# Fitting a minibinder to a GapR family protein

How can one small protein complement both a field of charges and a strip of hydrocarbon? This site, on a GapR family DNA-binding domain-containing protein from the Rhizobium/Agrobacterium group, poses that problem: one part is rich in arginine and lysine, while another presents aromatic and aliphatic side chains along a helix.

Target sequence: MTDMLAHFVSRLVPLWKERANVLDHIKDARREKRTSSVDRLTVERKMIDADIEKVLQEAKAHGLDPRAVEIIGRETMETRKQREERQEFEIVLQHYRESLAKAGSY

Starting binder, 92 residues: SSSEEMIELMEELMELMEEMSDEEIEALEALVDALERGEIDLEDLIEKMEERGIAPELAEKLREKYDNDDDDNFVSYAFQFAFYEFLIERRQ

Predicted starting complex, target first:
Amino acid sequence: MTDMLAHFVSRLVPLWKERANVLDHIKDARREKRTSSVDRLTVERKMIDADIEKVLQEAKAHGLDPRAVEIIGRETMETRKQREERQEFEIVLQHYRESLAKAGSY
Amino acid sequence: SSSEEMIELMEELMELMEEMSDEEIEALEALVDALERGEIDLEDLIEKMEERGIAPELAEKLREKYDNDDDDNFVSYAFQFAFYEFLIERRQ
């Protein structure tokens, strides 16, 4: 099980990195108002998304939960700073969710 | 100062959220739930808002901040906090 998870994560990491790079180029193209470039790059991003989905479906066929694979895999790519920011965010978010539940009860 | 930047962005976003209809709020809530769970990222959320016509002025502001901010997580967190704060105020 652990070896299988590591296998799929190792296939997803380069795809996630490529996706992030394409998104950076899309942002540059949008800021510079290069509309045809945005369109081409968006097609490229969506093709990467399809590749990611295929890997996740293969993981599912091997008995893994694709949502868990994606969450755990992305966490392995975090810097220490990013992990600390996510953990702080989750604490604050939990407080908001508790407040909403109380407000909804009344 | 980064706390001040977060609060300022939250206030700008919340002002635009007040213009949403109940139907737009419900639609946006589903997207924010998916964003929080990591099923989509902020780019996906903005794109769906634009395609579906959900809160166009809010989507435009989010697109502007997302494209011009080097810290993608900062805008995403500010947006999520703003939305939950907005929902809390609305339910009171």

All structures and binding effects here are predictions from modelled interfaces, not measurements. Every substitution is in the binder, and each design is compared with the reference, the best design so far.

## Glu47 to Phe, Asp67 to Lys

Problem: What happens when these acids become aromatic and basic?

Solution: The predicted loss is large, and the starting binder remains the reference. Glu47 forms a salt bridge with target Arg45, and Asp67 with target Arg30. The variant has no reliable pose, but removing both acids and putting lysine beside arginine plausibly spoils the charge match.

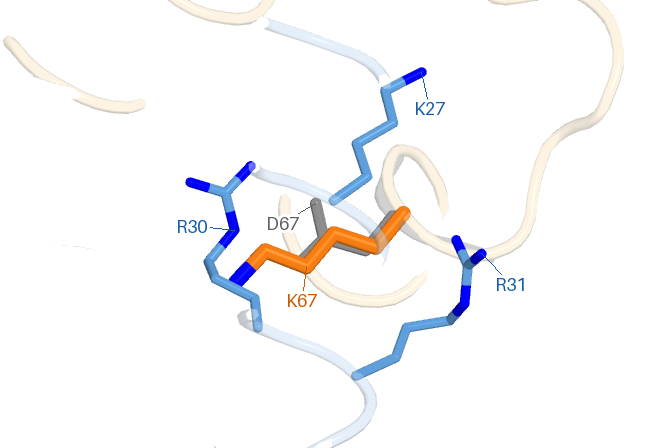
Asp67 to Lys, laid onto the earlier pose near target Lys27, Arg30 and Arg31, with the old side chain gray, the new orange and target residues blue. Dashes in these pictures mark polar contacts in a single prediction; the text follows the consensus of the predictions, so the two can differ.

## Glu43 to Tyr, Asn68 to Trp

Problem: How do two aromatic rings fare near the basic patch?

Solution: They are predicted to improve binding, and this becomes the reference. Tyr43 keeps the contact with target Leu23 and trades Glu43's salt bridge to Arg30 for packing against Arg45. Trp68 rests on target Arg31, which Asn68 only grazes. Elsewhere, binder Asp69 gains a backbone hydrogen bond to target Lys27, while binder Asp44 and Asp67 lose salt bridges. Rings can lie along arginine side chains, which may outweigh those losses.

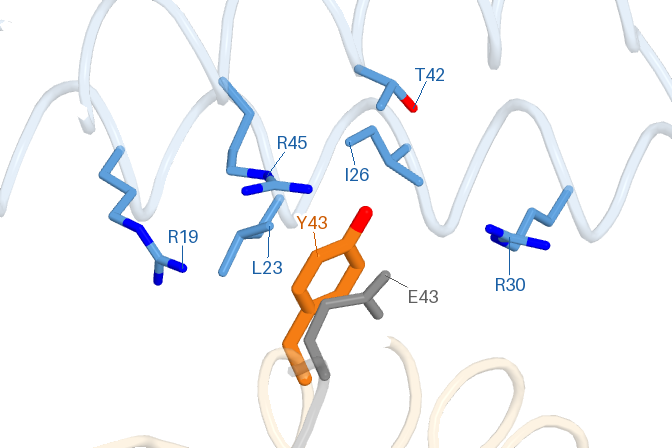
Glu43 to Tyr among target Leu23, Arg30 and Arg45.

## Tyr43 to Lys, Asp67 to Gly

Problem: What follows from introducing lysine and glycine here?

Solution: The modelled interaction gets much weaker. Tyr43 lies against target Leu23 and Arg45, and Asp67 against Arg30; their replacements cannot be placed with confidence. Lysine may repel nearby arginines, and glycine may loosen the binder's fourth helix.

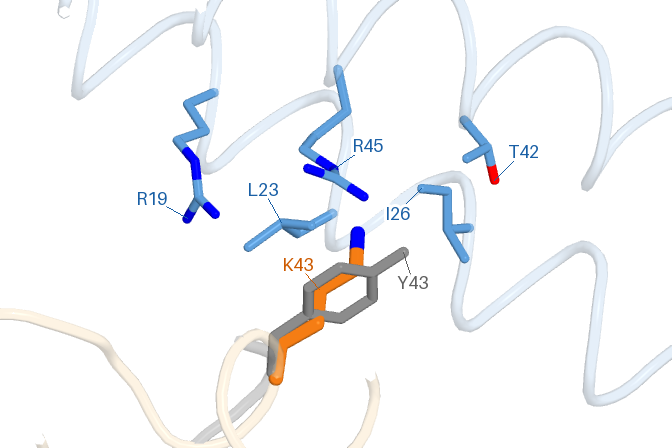
Tyr43 to Lys, laid onto the earlier pose near target Arg19, Leu23 and Arg45.

## Phe81 to Asp, Tyr84 to Val

Problem: What if both rings give way to smaller side chains?

Solution: The result is a large predicted loss. In the reference, Phe81 meets target Phe89, Val92 and Tyr96, while Tyr84 covers Leu93, Tyr96 and Leu100. No dependable pose emerges, probably because a charge and a short branch cover this hydrophobic strip poorly.

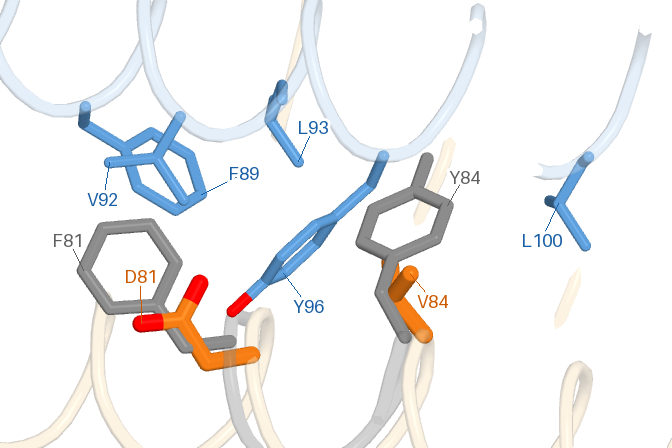
Phe81 to Asp and Tyr84 to Val facing target Phe89, Val92, Leu93, Tyr96 and Leu100.

## Arg63 to Ala, Gln80 to Glu

Problem: How does a more negative binder perform?

Solution: This pair is predicted to impair binding. Ala63 avoids Arg63's like-charge approach to target Arg30 but also gives up its packing there. Glu80 touches target Phe89 as glutamine does, now with a charge beside the ring. Either cost could explain the result.

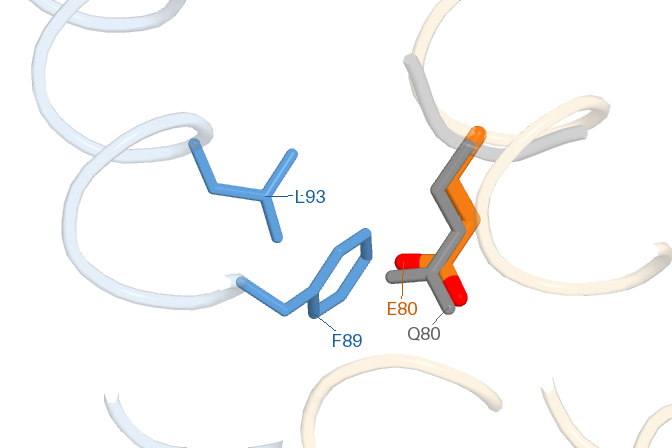
Gln80 to Glu beside target Phe89 and Leu93.

## Leu87 to Tyr, Gln92 to Leu

Problem: What do these substitutions do at the binder's C-terminal end?

Solution: The modelled interaction weakens sharply. Leu92 settles against target Ala103, which glutamine hardly reaches, but Tyr87 loses most of leucine's contact with target Leu100. Binder Ile88 also leaves target Ser99. The ring may fit poorly between the helices.

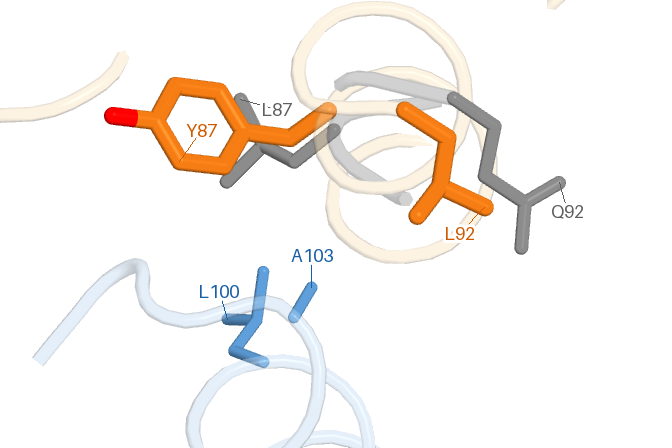
Leu87 to Tyr and Gln92 to Leu near target Leu100 and Ala103.

## Met10 to Trp, Arg91 to Ile

Problem: How do these two hydrophobic replacements fare?

Solution: They bring a predicted loss. Met10 brushes target Tyr96, whereas Trp10 finds no lasting partner. Ile91 keeps Arg91's contact with target Ala103 but neither packs against Leu100 nor hydrogen-bonds to its backbone. That lost contact may matter, as may tryptophan's bulk within the binder.

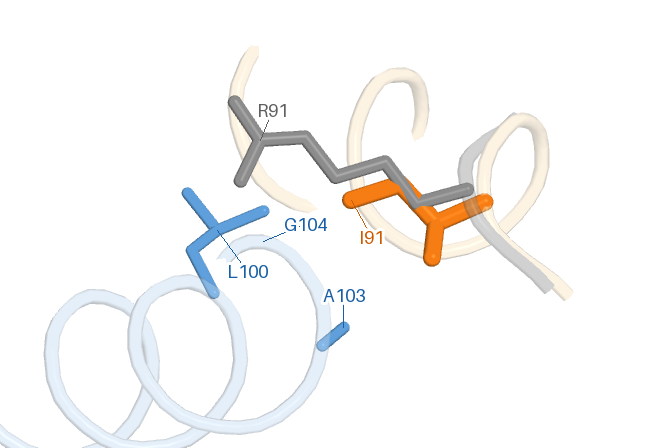
Arg91 to Ile near target Leu100, Ala103 and Gly104.

## Glu39 to His, Trp68 to Ile

Problem: What is the effect of changing these neighbours of target arginines?

Solution: Binding is predicted to weaken. His39 still touches target Arg67 but lacks glutamate's salt bridge, and Ile68 loses tryptophan's hold on target Arg31. Charge pairing and a broad ring both suit arginine, so either loss could be responsible.

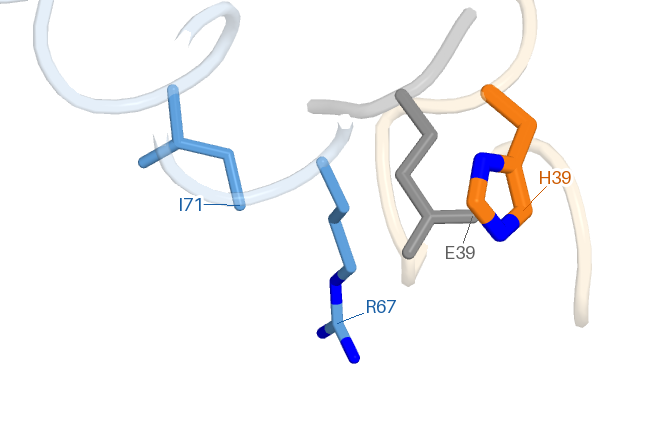
Glu39 to His beside target Arg67 and Ile71.

## Tyr66 to Trp, Ile88 to Asn

Problem: What comes of enlarging one side chain and making another polar?

Solution: The modelled interaction gets weaker. Trp66 spreads from target Lys27 onto Leu23 and Ile26 but loses the backbone hydrogen bond to Lys27. Asn88 retains target Leu100 while losing isoleucine's contacts with Tyr96 and Ser99. The added packing apparently fails to compensate.

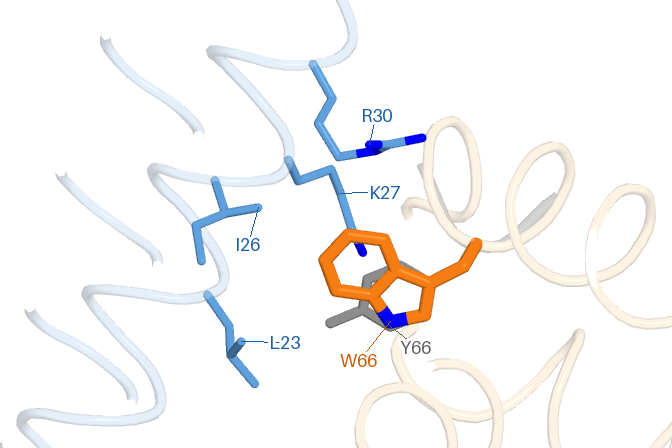
Tyr66 to Trp among target Leu23, Ile26, Lys27 and Arg30.

## Asp67 to Lys, Leu87 to Tyr

Problem: How do these previously tried substitutions behave together?

Solution: A large loss is predicted, with no trustworthy pose. Asp67 normally contacts target Arg30 and Arg31, and Leu87 meets Leu100. Charge repulsion and an ill-fitting ring would agree with the earlier designs, though neither substitution is tested alone.

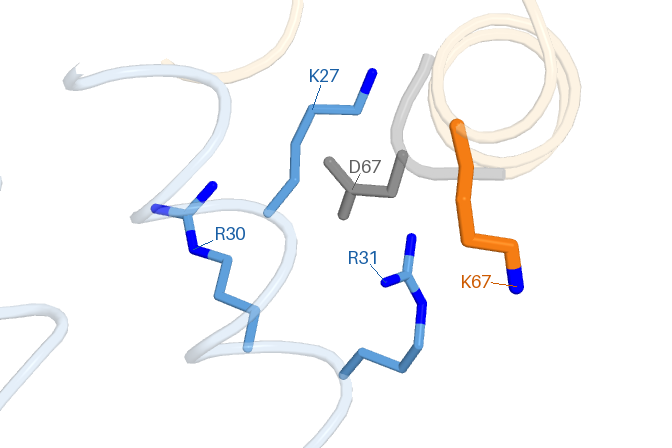
Asp67 to Lys near target Lys27, Arg30 and Arg31.

## Tyr43 to His, Asp72 to Asn

Problem: What do a smaller ring and a neutral amide change?

Solution: They are predicted to impair binding. His43 keeps target Leu23 but not Arg45, and Asn72 turns the salt bridge with target Lys27 into a hydrogen bond. Less coverage and less charge attraction are both plausible causes. Binder Asp67 regains its bridge to target Arg30, as in several other weaker designs, so that bridge alone is a poor guide.

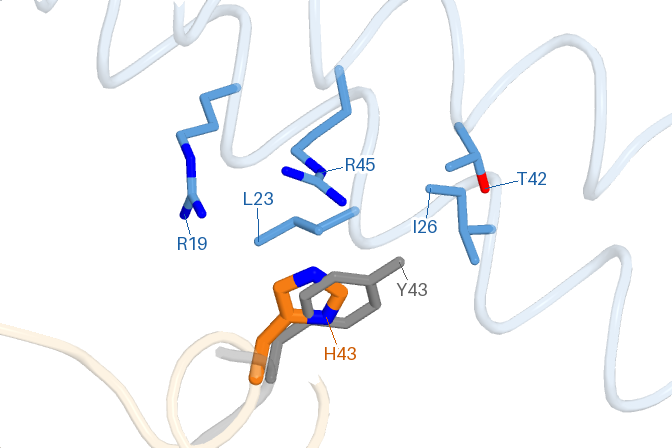
Tyr43 to His near target Leu23 and Arg45.

## Ile7 to Met, Lys61 to Phe

Problem: What happens with substitutions in the binder's first and fourth helices?

Solution: There is a predicted gain, and both carry forward into the new reference. Neither position steadily touches the target, before or after. Binder Asp67 recovers its salt bridge with target Arg30, while binder Tyr43 leaves Arg45. These contacts do not explain the gain; altered packing within the binder is one possibility.

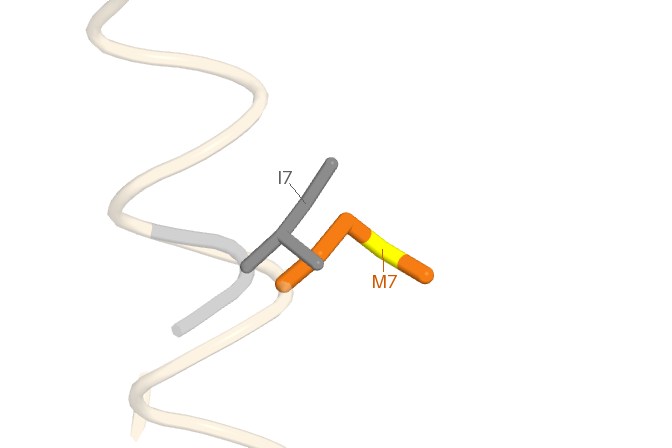
Ile7 to Met, with no target residue close enough to draw.

## Arg52 to Glu, Phe81 to Leu

Problem: How does a charge reversal combine with an aliphatic replacement?

Solution: Predicted binding is essentially unchanged, so the reference stays. Position 52 makes no stable target contact either way. Leu81 reaches target Phe89, Val92, Leu93 and Tyr96 just as phenylalanine does, while neighbouring contacts shuffle. This suggests that hydrophobic bulk matters more here than aromaticity.

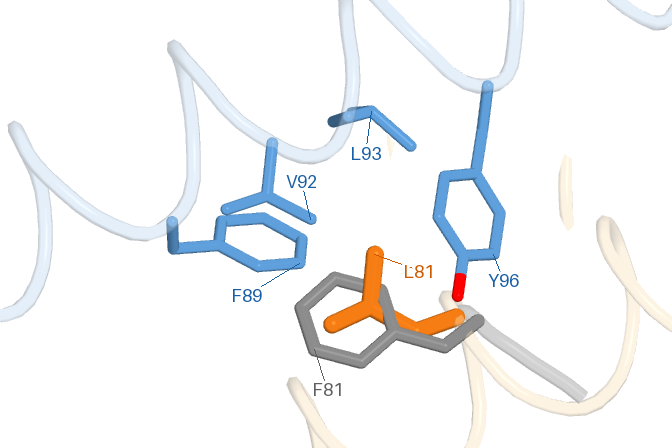
Phe81 to Leu against target Phe89, Val92, Leu93 and Tyr96.

## Tyr43 to Gln, Asp69 to Leu

Problem: What if a ring becomes an amide and a loop acid becomes hydrophobic?

Solution: The predicted loss is large. Gln43 still meets target Leu23, but Leu69 loses Asp69's backbone hydrogen bond to target Lys27 and only skims Lys27 and Arg31. Leucine may unsettle this acidic loop, and glutamine offers less surface than tyrosine.

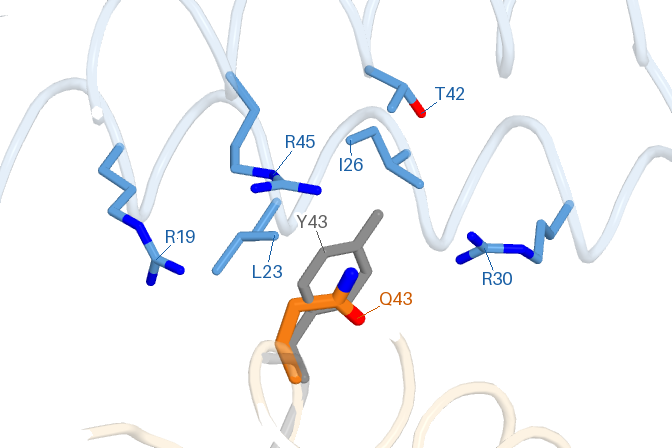
Tyr43 to Gln near target Leu23, Arg30 and Arg45.

## Arg63 to Tyr, Tyr84 to Ile

Problem: What results from adding one tyrosine and removing another?

Solution: The modelled interaction becomes far weaker. Tyr63 preserves packing against target Arg30 without the like charge. Ile84 keeps target Tyr96 and picks up Arg97 but loses Leu93 and Leu100, and binder Tyr77 and Glu85 lose packing too. As with valine, a branched residue at 84 probably spans the strip poorly, though Tyr63 may contribute.

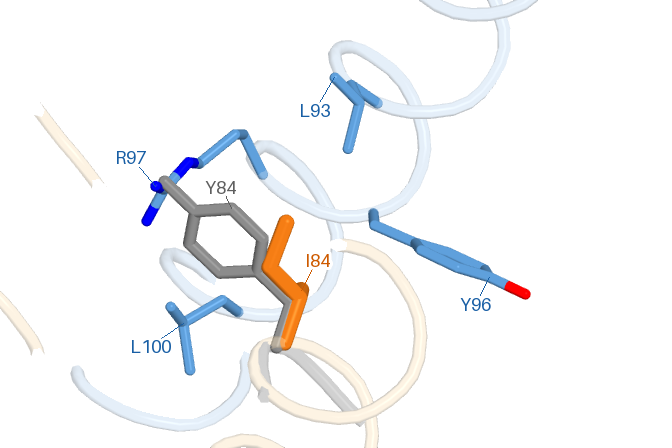
Tyr84 to Ile near target Leu93, Tyr96, Arg97 and Leu100.

## Phe81 to Leu, Arg91 to Asn

Problem: How does leucine at 81 fare alongside a shorter residue at 91?

Solution: The prediction barely moves, and neither substitution is kept. Leu81 again preserves phenylalanine's partners. Arg91, which now contacts target Leu100 and hydrogen-bonds to Tyr106, gives way to an asparagine bonded to target Ser105. Since isoleucine makes no such bond, a hydrogen-bonding side chain may be what suits this position.

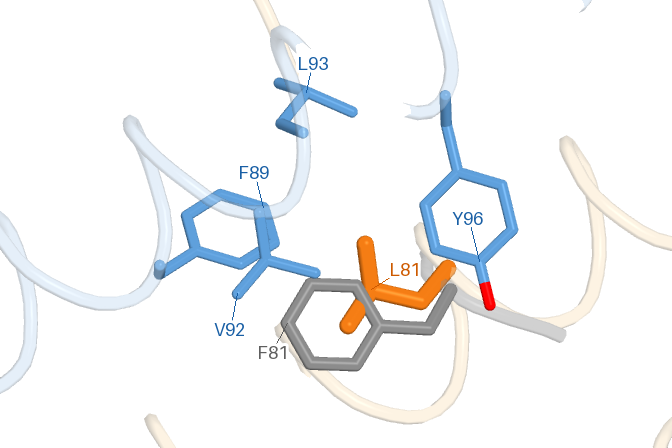
Phe81 to Leu beside target Phe89, Val92, Leu93 and Tyr96.

## What this target asks of a binder

The best design carries Ile7 to Met, Glu43 to Tyr, Lys61 to Phe and Asn68 to Trp. Its interface is confidently modelled, with a large predicted gain over the start.

Final binder: SSSEEMMELMEELMELMEEMSDEEIEALEALVDALERGEIDLYDLIEKMEERGIAPELAEFLREKYDWDDDDNFVSYAFQFAFYEFLIERRQ

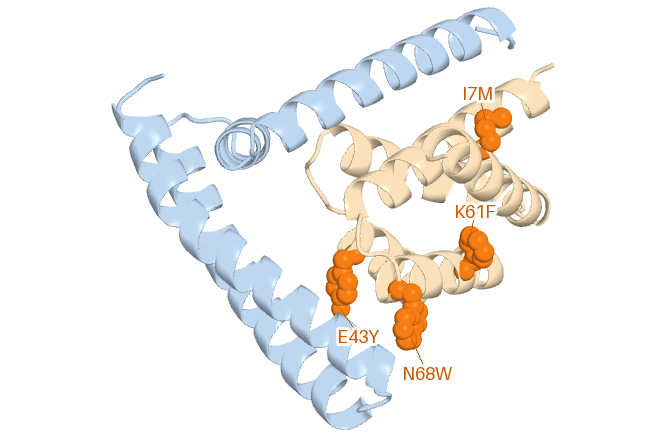
The final complex, with the target pale blue, the binder pale orange and side chains that differ from the start as orange spheres.

Because substitutions come in pairs, single-position preferences remain inferences. Along the target's strip from Phe89 to Leu100, the predictions favor hydrophobic coverage from the binder's fifth helix: Phe or Leu at 81, tyrosine at 84, leucine at 87 and isoleucine at 88, with Arg or Asn hydrogen bonding at 91.

Against the target's basic residues, they favor binder acids at 39, 47, 67, 69 and 72, with Tyr43 on target Leu23, Tyr66 on target Lys27 and Trp68 on target Arg31. They disfavor designs with lysine at 43 or 67, a charge at 81, a short branched side chain at 84 or tyrosine at 87.